Designing a minibinder for a tail assembly chaperone

The target is a tail assembly chaperone from Alphaproteobacteria, possibly a single domain of it.

Target sequence: MDLNRFKADTALEDEGVWSTVDAASGCRLRIARIGNRRYRETMARRLKPYRRALRAGTLDDQVTERITAEVLAETVLLDWERLERDGVAVAYSREAAAAILADPAYKDFRDLVVELASDQESYRERDLEDAEKNSVTSSAGNSTGAGASTS

Starting binder sequence: QRRRKLIRELRRLDRKIERLERKLKRKRARGEITDEEAEEIYDEIDYLKIMAYLVYEQLKNLENQ

All structures and all effects of sequence changes described here are computed predictions, not measurements.

1. Imagine a design that differs only by R2K from the parent, meaning the best design so far and for now the starting binder. R2, in the binder's first helix, rests against target E115 and forms a salt bridge with it. How would the affinity compare? It is predicted to be roughly unchanged. Lysine keeps the salt bridge without the packing, which suggests that either positive side chain will serve. The parent keeps R2.

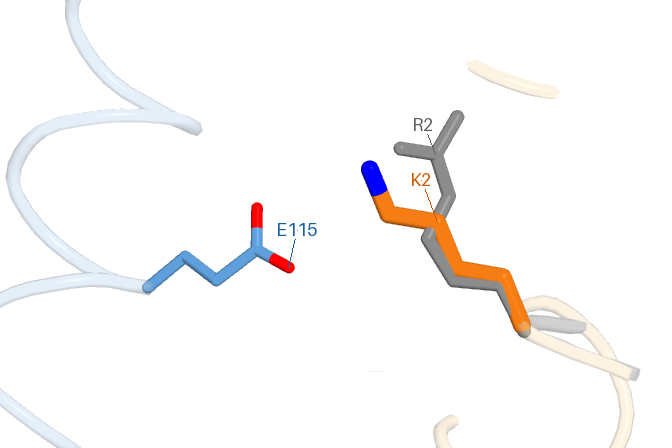
R2K beside target E115, with the old binder laid onto the new pose, the old side chain in gray, the new one in orange and target residues in blue. The close-ups each come from a single predicted structure, whose polar contacts are dashed; only those that persist from model to model count as bonds in the text.

2. E44, in the binder's second helix, forms a salt bridge with target R40. Is the E44M design a stronger or weaker binder than the parent? Weaker, according to the prediction. No reliable bound arrangement emerges, so there are no new contacts to inspect. Methionine cannot balance the arginine's charge, which is the likely cause, and E44 stays.

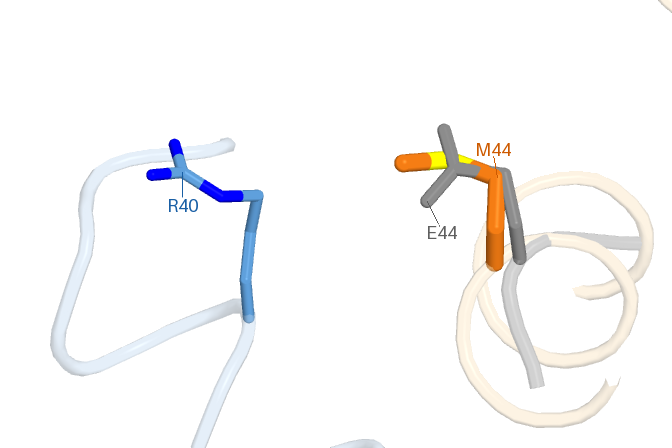
The E44M swap with target R40.

3. Earlier in the second helix, binder E39 pairs with target R51 and R55. What effect does E39L have on affinity? Predicted affinity decreases, and the binder's placement becomes uncertain. Leucine suits a helix, but these arginines probably need a negative partner more than a greasy neighbor. The swap is dropped.

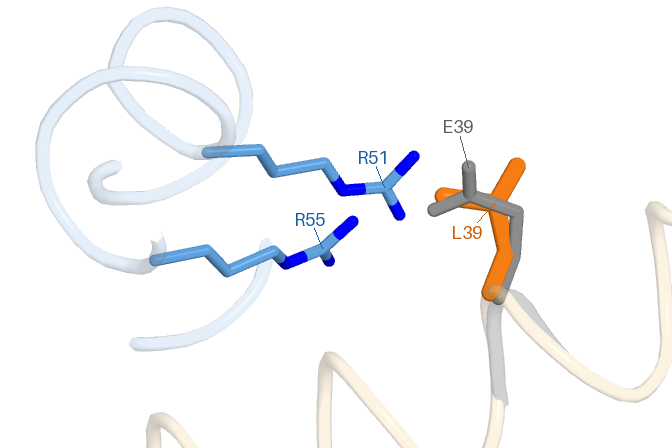
E39L with target R51 and R55, the variant laid onto the parent's pose.

4. Suppose the only change is K60R, late in the second helix, where the binder's lysine has no lasting contact with the target. How would this design compare? Its expected affinity is about the same. Arginine preserves the charge and finds no regular partner either, so the parent is retained.

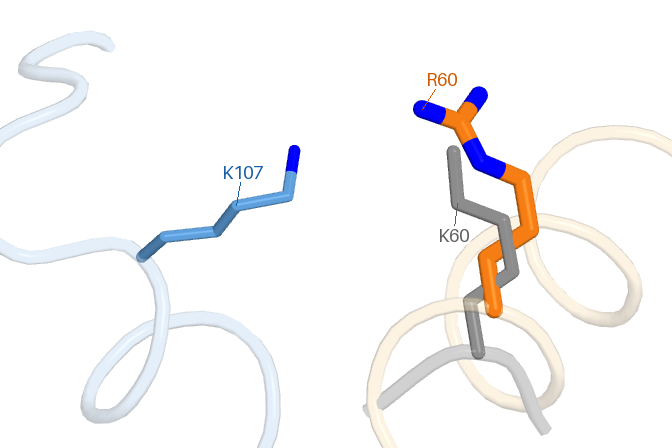
The K60R swap with target K107.

5. Binder M51, midway along the second helix, lies against target I34 and Y39. Does M51I make a stronger or weaker binder? The prediction is weaker, with no dependable docking. Isoleucine is also hydrophobic, but it is shorter and branches next to the backbone. The site may need methionine's reach and flexibility, and M51 remains.

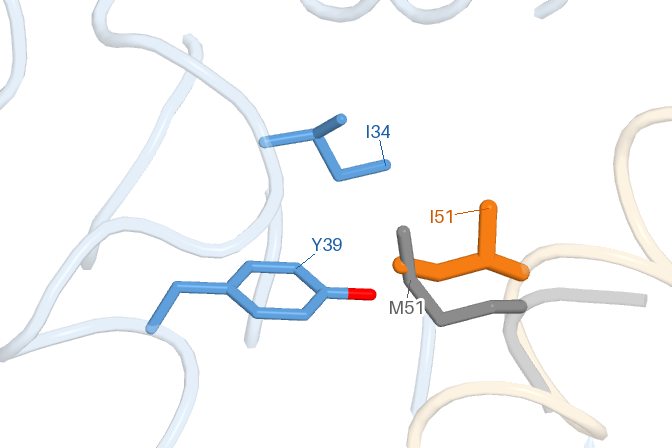
The M51I swap with target I34 and Y39.

6. Q65 ends the binder, in a loop that makes no consistent contact with the target. What does Q65S do to affinity? It has no discernible effect in the prediction. Serine is just as unengaged, as one might expect at a loose chain end, and the swap is not carried forward.

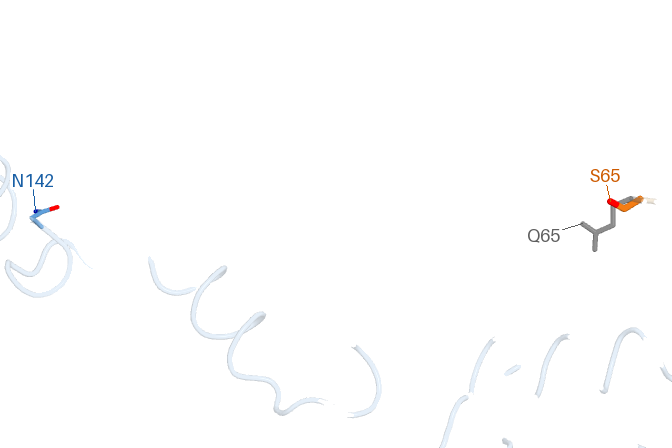
The Q65S swap with target N142.

7. Imagine E44L, which puts leucine in place of the binder glutamate paired with target R40. Where would its affinity stand? It is computed to be lower than the parent's, and the complex is left poorly defined. Like methionine, leucine offers the arginine no countercharge, so the same explanation probably applies. The parent is unchanged.

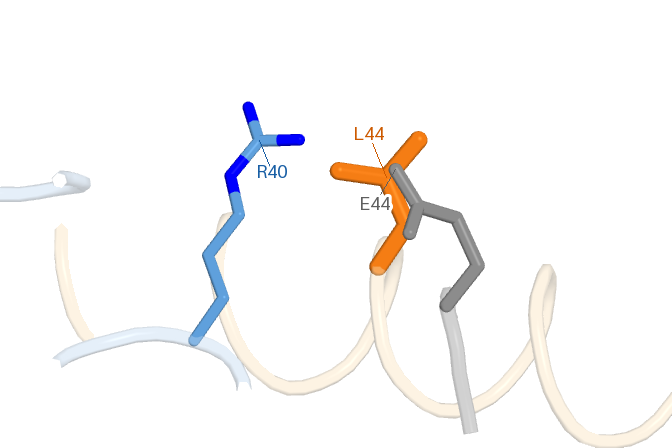
The E44L swap with target R40.

8. Is E44W, with a broad aromatic ring replacing that same partner of target R40, stronger or weaker than the parent? It is predicted to be weaker, again without a trustworthy binding mode. Tryptophan can stack against arginine, but nothing suggests that this compensates here. Hydrophobic side chains of different shapes all fare worse, pointing to the salt bridge as the reason to keep E44.

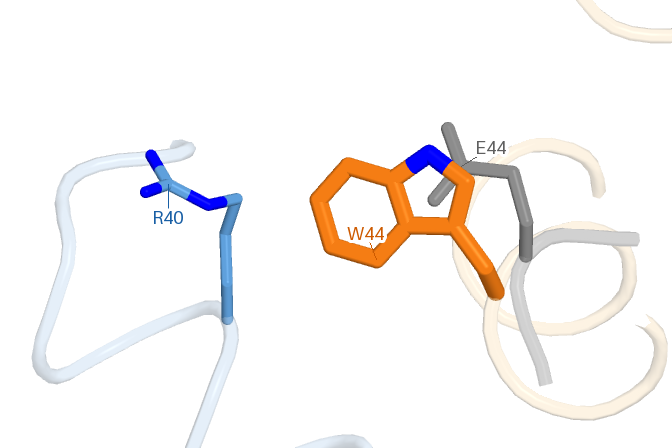
The E44W swap with target R40.

9. Binder M51 touches target I34 and Y39, while binder E57 forms a salt bridge with target K107 and sits near the like-charged target E65. What is the joint effect of M51L and E57P? Modelled affinity decreases, and the binder has no clear position. Proline inside a helix removes a backbone hydrogen bond and tends to kink it, while leucine may fit less well than methionine. Either could be responsible, and neither is kept.

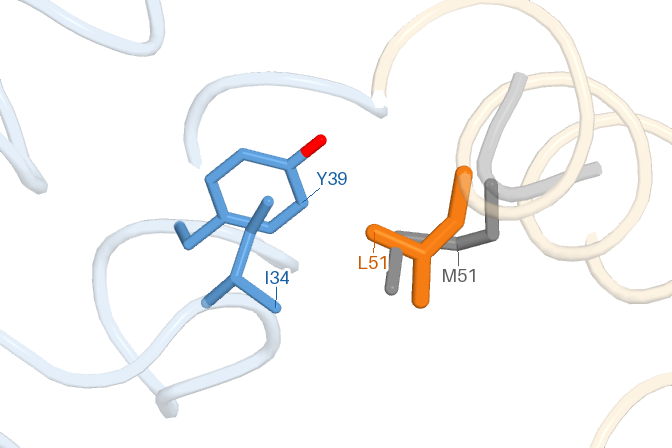
The M51L swap with target I34 and Y39.

10. Picture a design with L54Y, where the binder's second-helix leucine sits against target T68. How would it compare with the parent? Its predicted affinity is lower, and no convincing complex forms. Tyrosine is bulkier and carries a hydroxyl, so it may crowd a spot suited to a compact nonpolar group. The binder keeps L54.

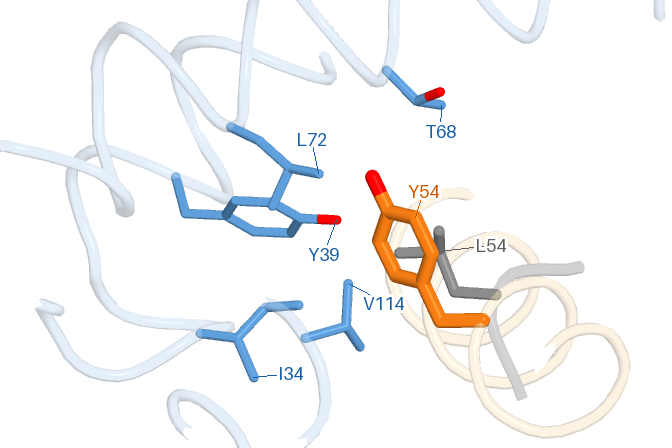
The L54Y swap with target I34, Y39, T68, L72 and V114.

11. One helical turn further on, binder Q58 leans on target V114. Does Q58E bind more strongly or more weakly? More weakly, the prediction says, and its placement is unreliable. Glutamate has nearly the shape of glutamine, so charge is the likely problem, with a hydrophobic valine alongside and the acidic target residues D111 and E115 nearby. The swap is discarded.

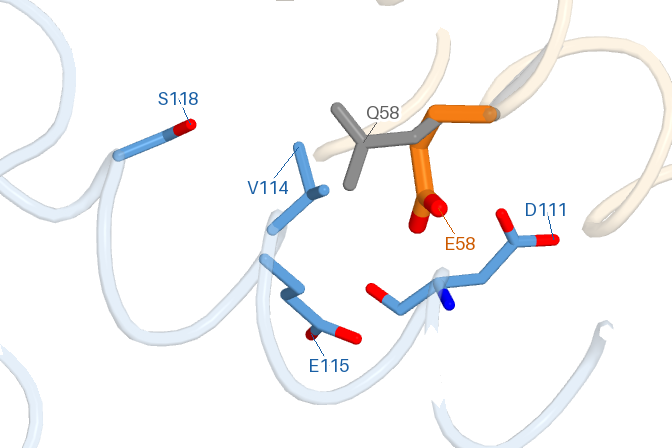
Q58E with target D111, V114, E115 and S118, the variant laid onto the parent's pose.

12. Binder Y42, in the second helix, lies against target R55. How does Y42L affect affinity? Predicted affinity increases. Leucine maintains the contact with R55, while binder D46 now packs against that arginine too and binder Q58 meets target D111. The smaller side chain may let the helix settle more closely, although the contacts at position 42 alone do not explain the gain. This design becomes the parent.

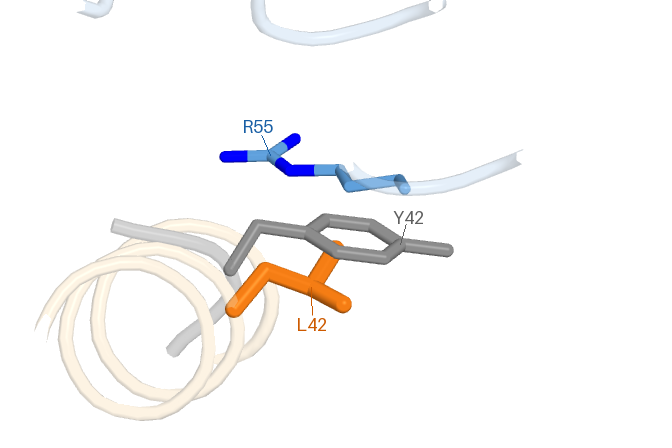
The Y42L swap with target R55.

13. Imagine adding M51W to this parent, replacing the binder methionine that contacts target I34 and Y39. Would affinity be higher, lower or similar? It is predicted to be lower. Tryptophan still touches I34 but loses Y39, and an easing of the like-charge approach between binder K60 and target K107 does not make up the difference. Together with the isoleucine result, this suggests that the site favors a slender, flexible chain over hydrophobicity alone. M51 stays.

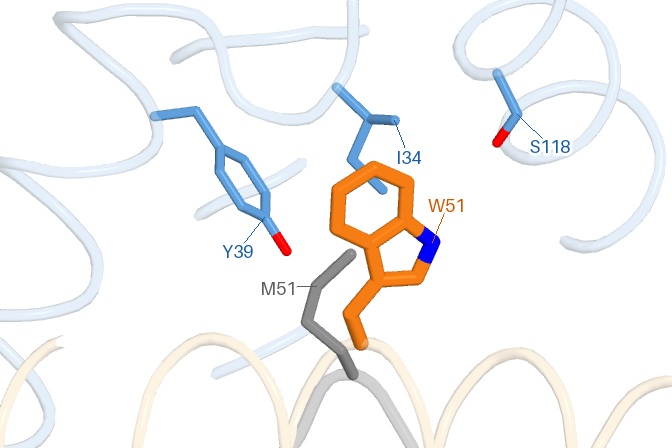
The M51W swap with target I34, Y39 and S118.

14. In the current parent, binder Y53 in the second helix rests on target T64. Is Y53F a stronger or weaker binder? Stronger, by prediction. Phenylalanine spreads across target D61, T64 and E65, perhaps because the ring can lie closer without a hydroxyl to accommodate. Binder I50 gains contact with target L54, and binder N61 with target K107. That lysine loses both its salt bridge to binder E57 and its unfavorable closeness to binder K60. Y53F joins Y42L in the parent.

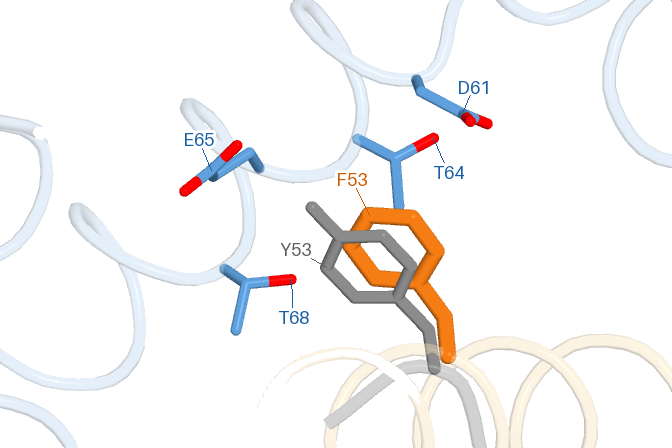
The Y53F swap with target D61, T64, E65 and T68.

15. Binder Y47 packs against target Y39 and R40, and binder E57 lies near target E65, another acid. What do Y47L and E57K do together? Computed affinity increases. Binder L47 contacts target R40 and M43, and binder K57 forms salt bridges with target D61 and E65. Meanwhile, binder M51 loses touch with target Y39, as does binder N61 with target D111. Turning repulsion into attraction is a plausible benefit, and so is a better fit for leucine, but neither swap is tested alone. Both enter the parent.

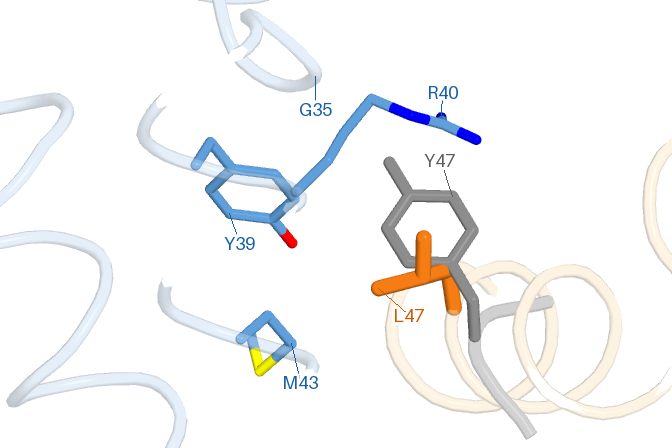
The Y47L swap with target G35, Y39, R40 and M43.

16. Imagine a design that differs from this parent only by Q58A, where the binder's glutamine now contacts target D111. How would the affinity compare? It is predicted to be higher. Alanine touches both D111 and V114 of the target, and the binder shifts. Its first helix gains packing, with R2 and L6 against target E115 and K5 against target D119. Binder D46, I50 and F53 give up packing on target R55, M43 and D61, respectively. A small, uncharged, helix-friendly residue probably allows a closer approach, which also fits the poorer result with glutamate. The swap is kept.

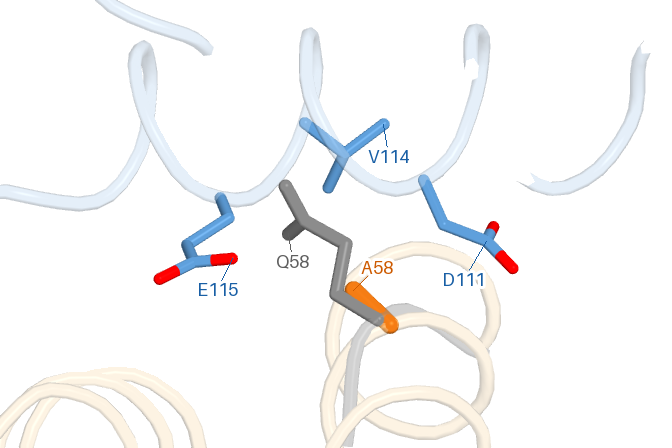
Q58A with target D111, V114 and E115, the old binder laid onto the new pose.

The best design overall carries Y42L, Y47L, Y53F, E57K and Q58A. It is predicted to bind far better than the starting design, and its interface is modelled with confidence.

Final binder sequence: QRRRKLIRELRRLDRKIERLERKLKRKRARGEITDEEAEEILDEIDLLKIMAFLVYKALKNLENQ

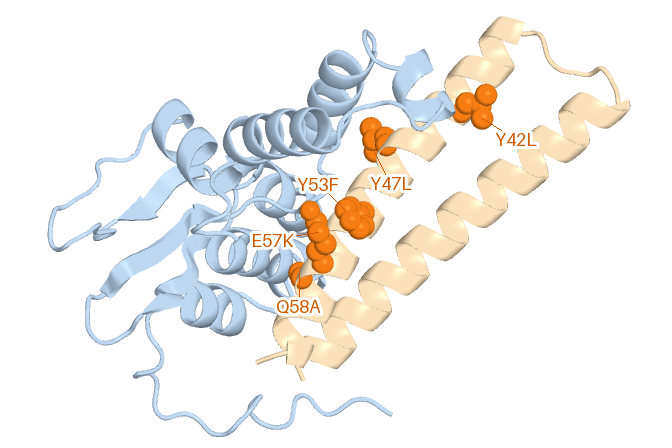
The final complex, with the target in pale blue, the binder in pale orange and the side chains that differ from the start as orange spheres.

The predictions favor a second helix that offers acids to the target's arginines. Binder E39 and D43 meet target R51 and R55, binder D46 also pairs with R55, and binder E44 meets target R40. On the first helix, binder R2 pairs with target E115, where lysine does about as well. Binder K5 pairs with target D119 and E121, and binder E9 with target R33, though neither position is varied.

For packing, the predictions favor modest nonpolar side chains. Binder L42 sits on target R55, and binder L47 on target R40, M43 and A44. Binder I50 meets target L47 and L54, while binder M51 fits against target I34, G35 and Y39. Binder L54 covers target T68 and V114, and binder A58 sits close to target D111 and V114. Phenylalanine is preferred to tyrosine at binder position 53, although it has no steady contact in the final complex. The case for binder K57 is less clear, since it arrives with Y47L and ends up near the like-charged target R110 without its earlier salt bridges.

The predictions argue against hydrophobic replacements for binder E39 or E44, isoleucine or tryptophan at 51, tyrosine at 54 and an acid at 58. Proline within the second helix is also suspect, though it is never tried alone.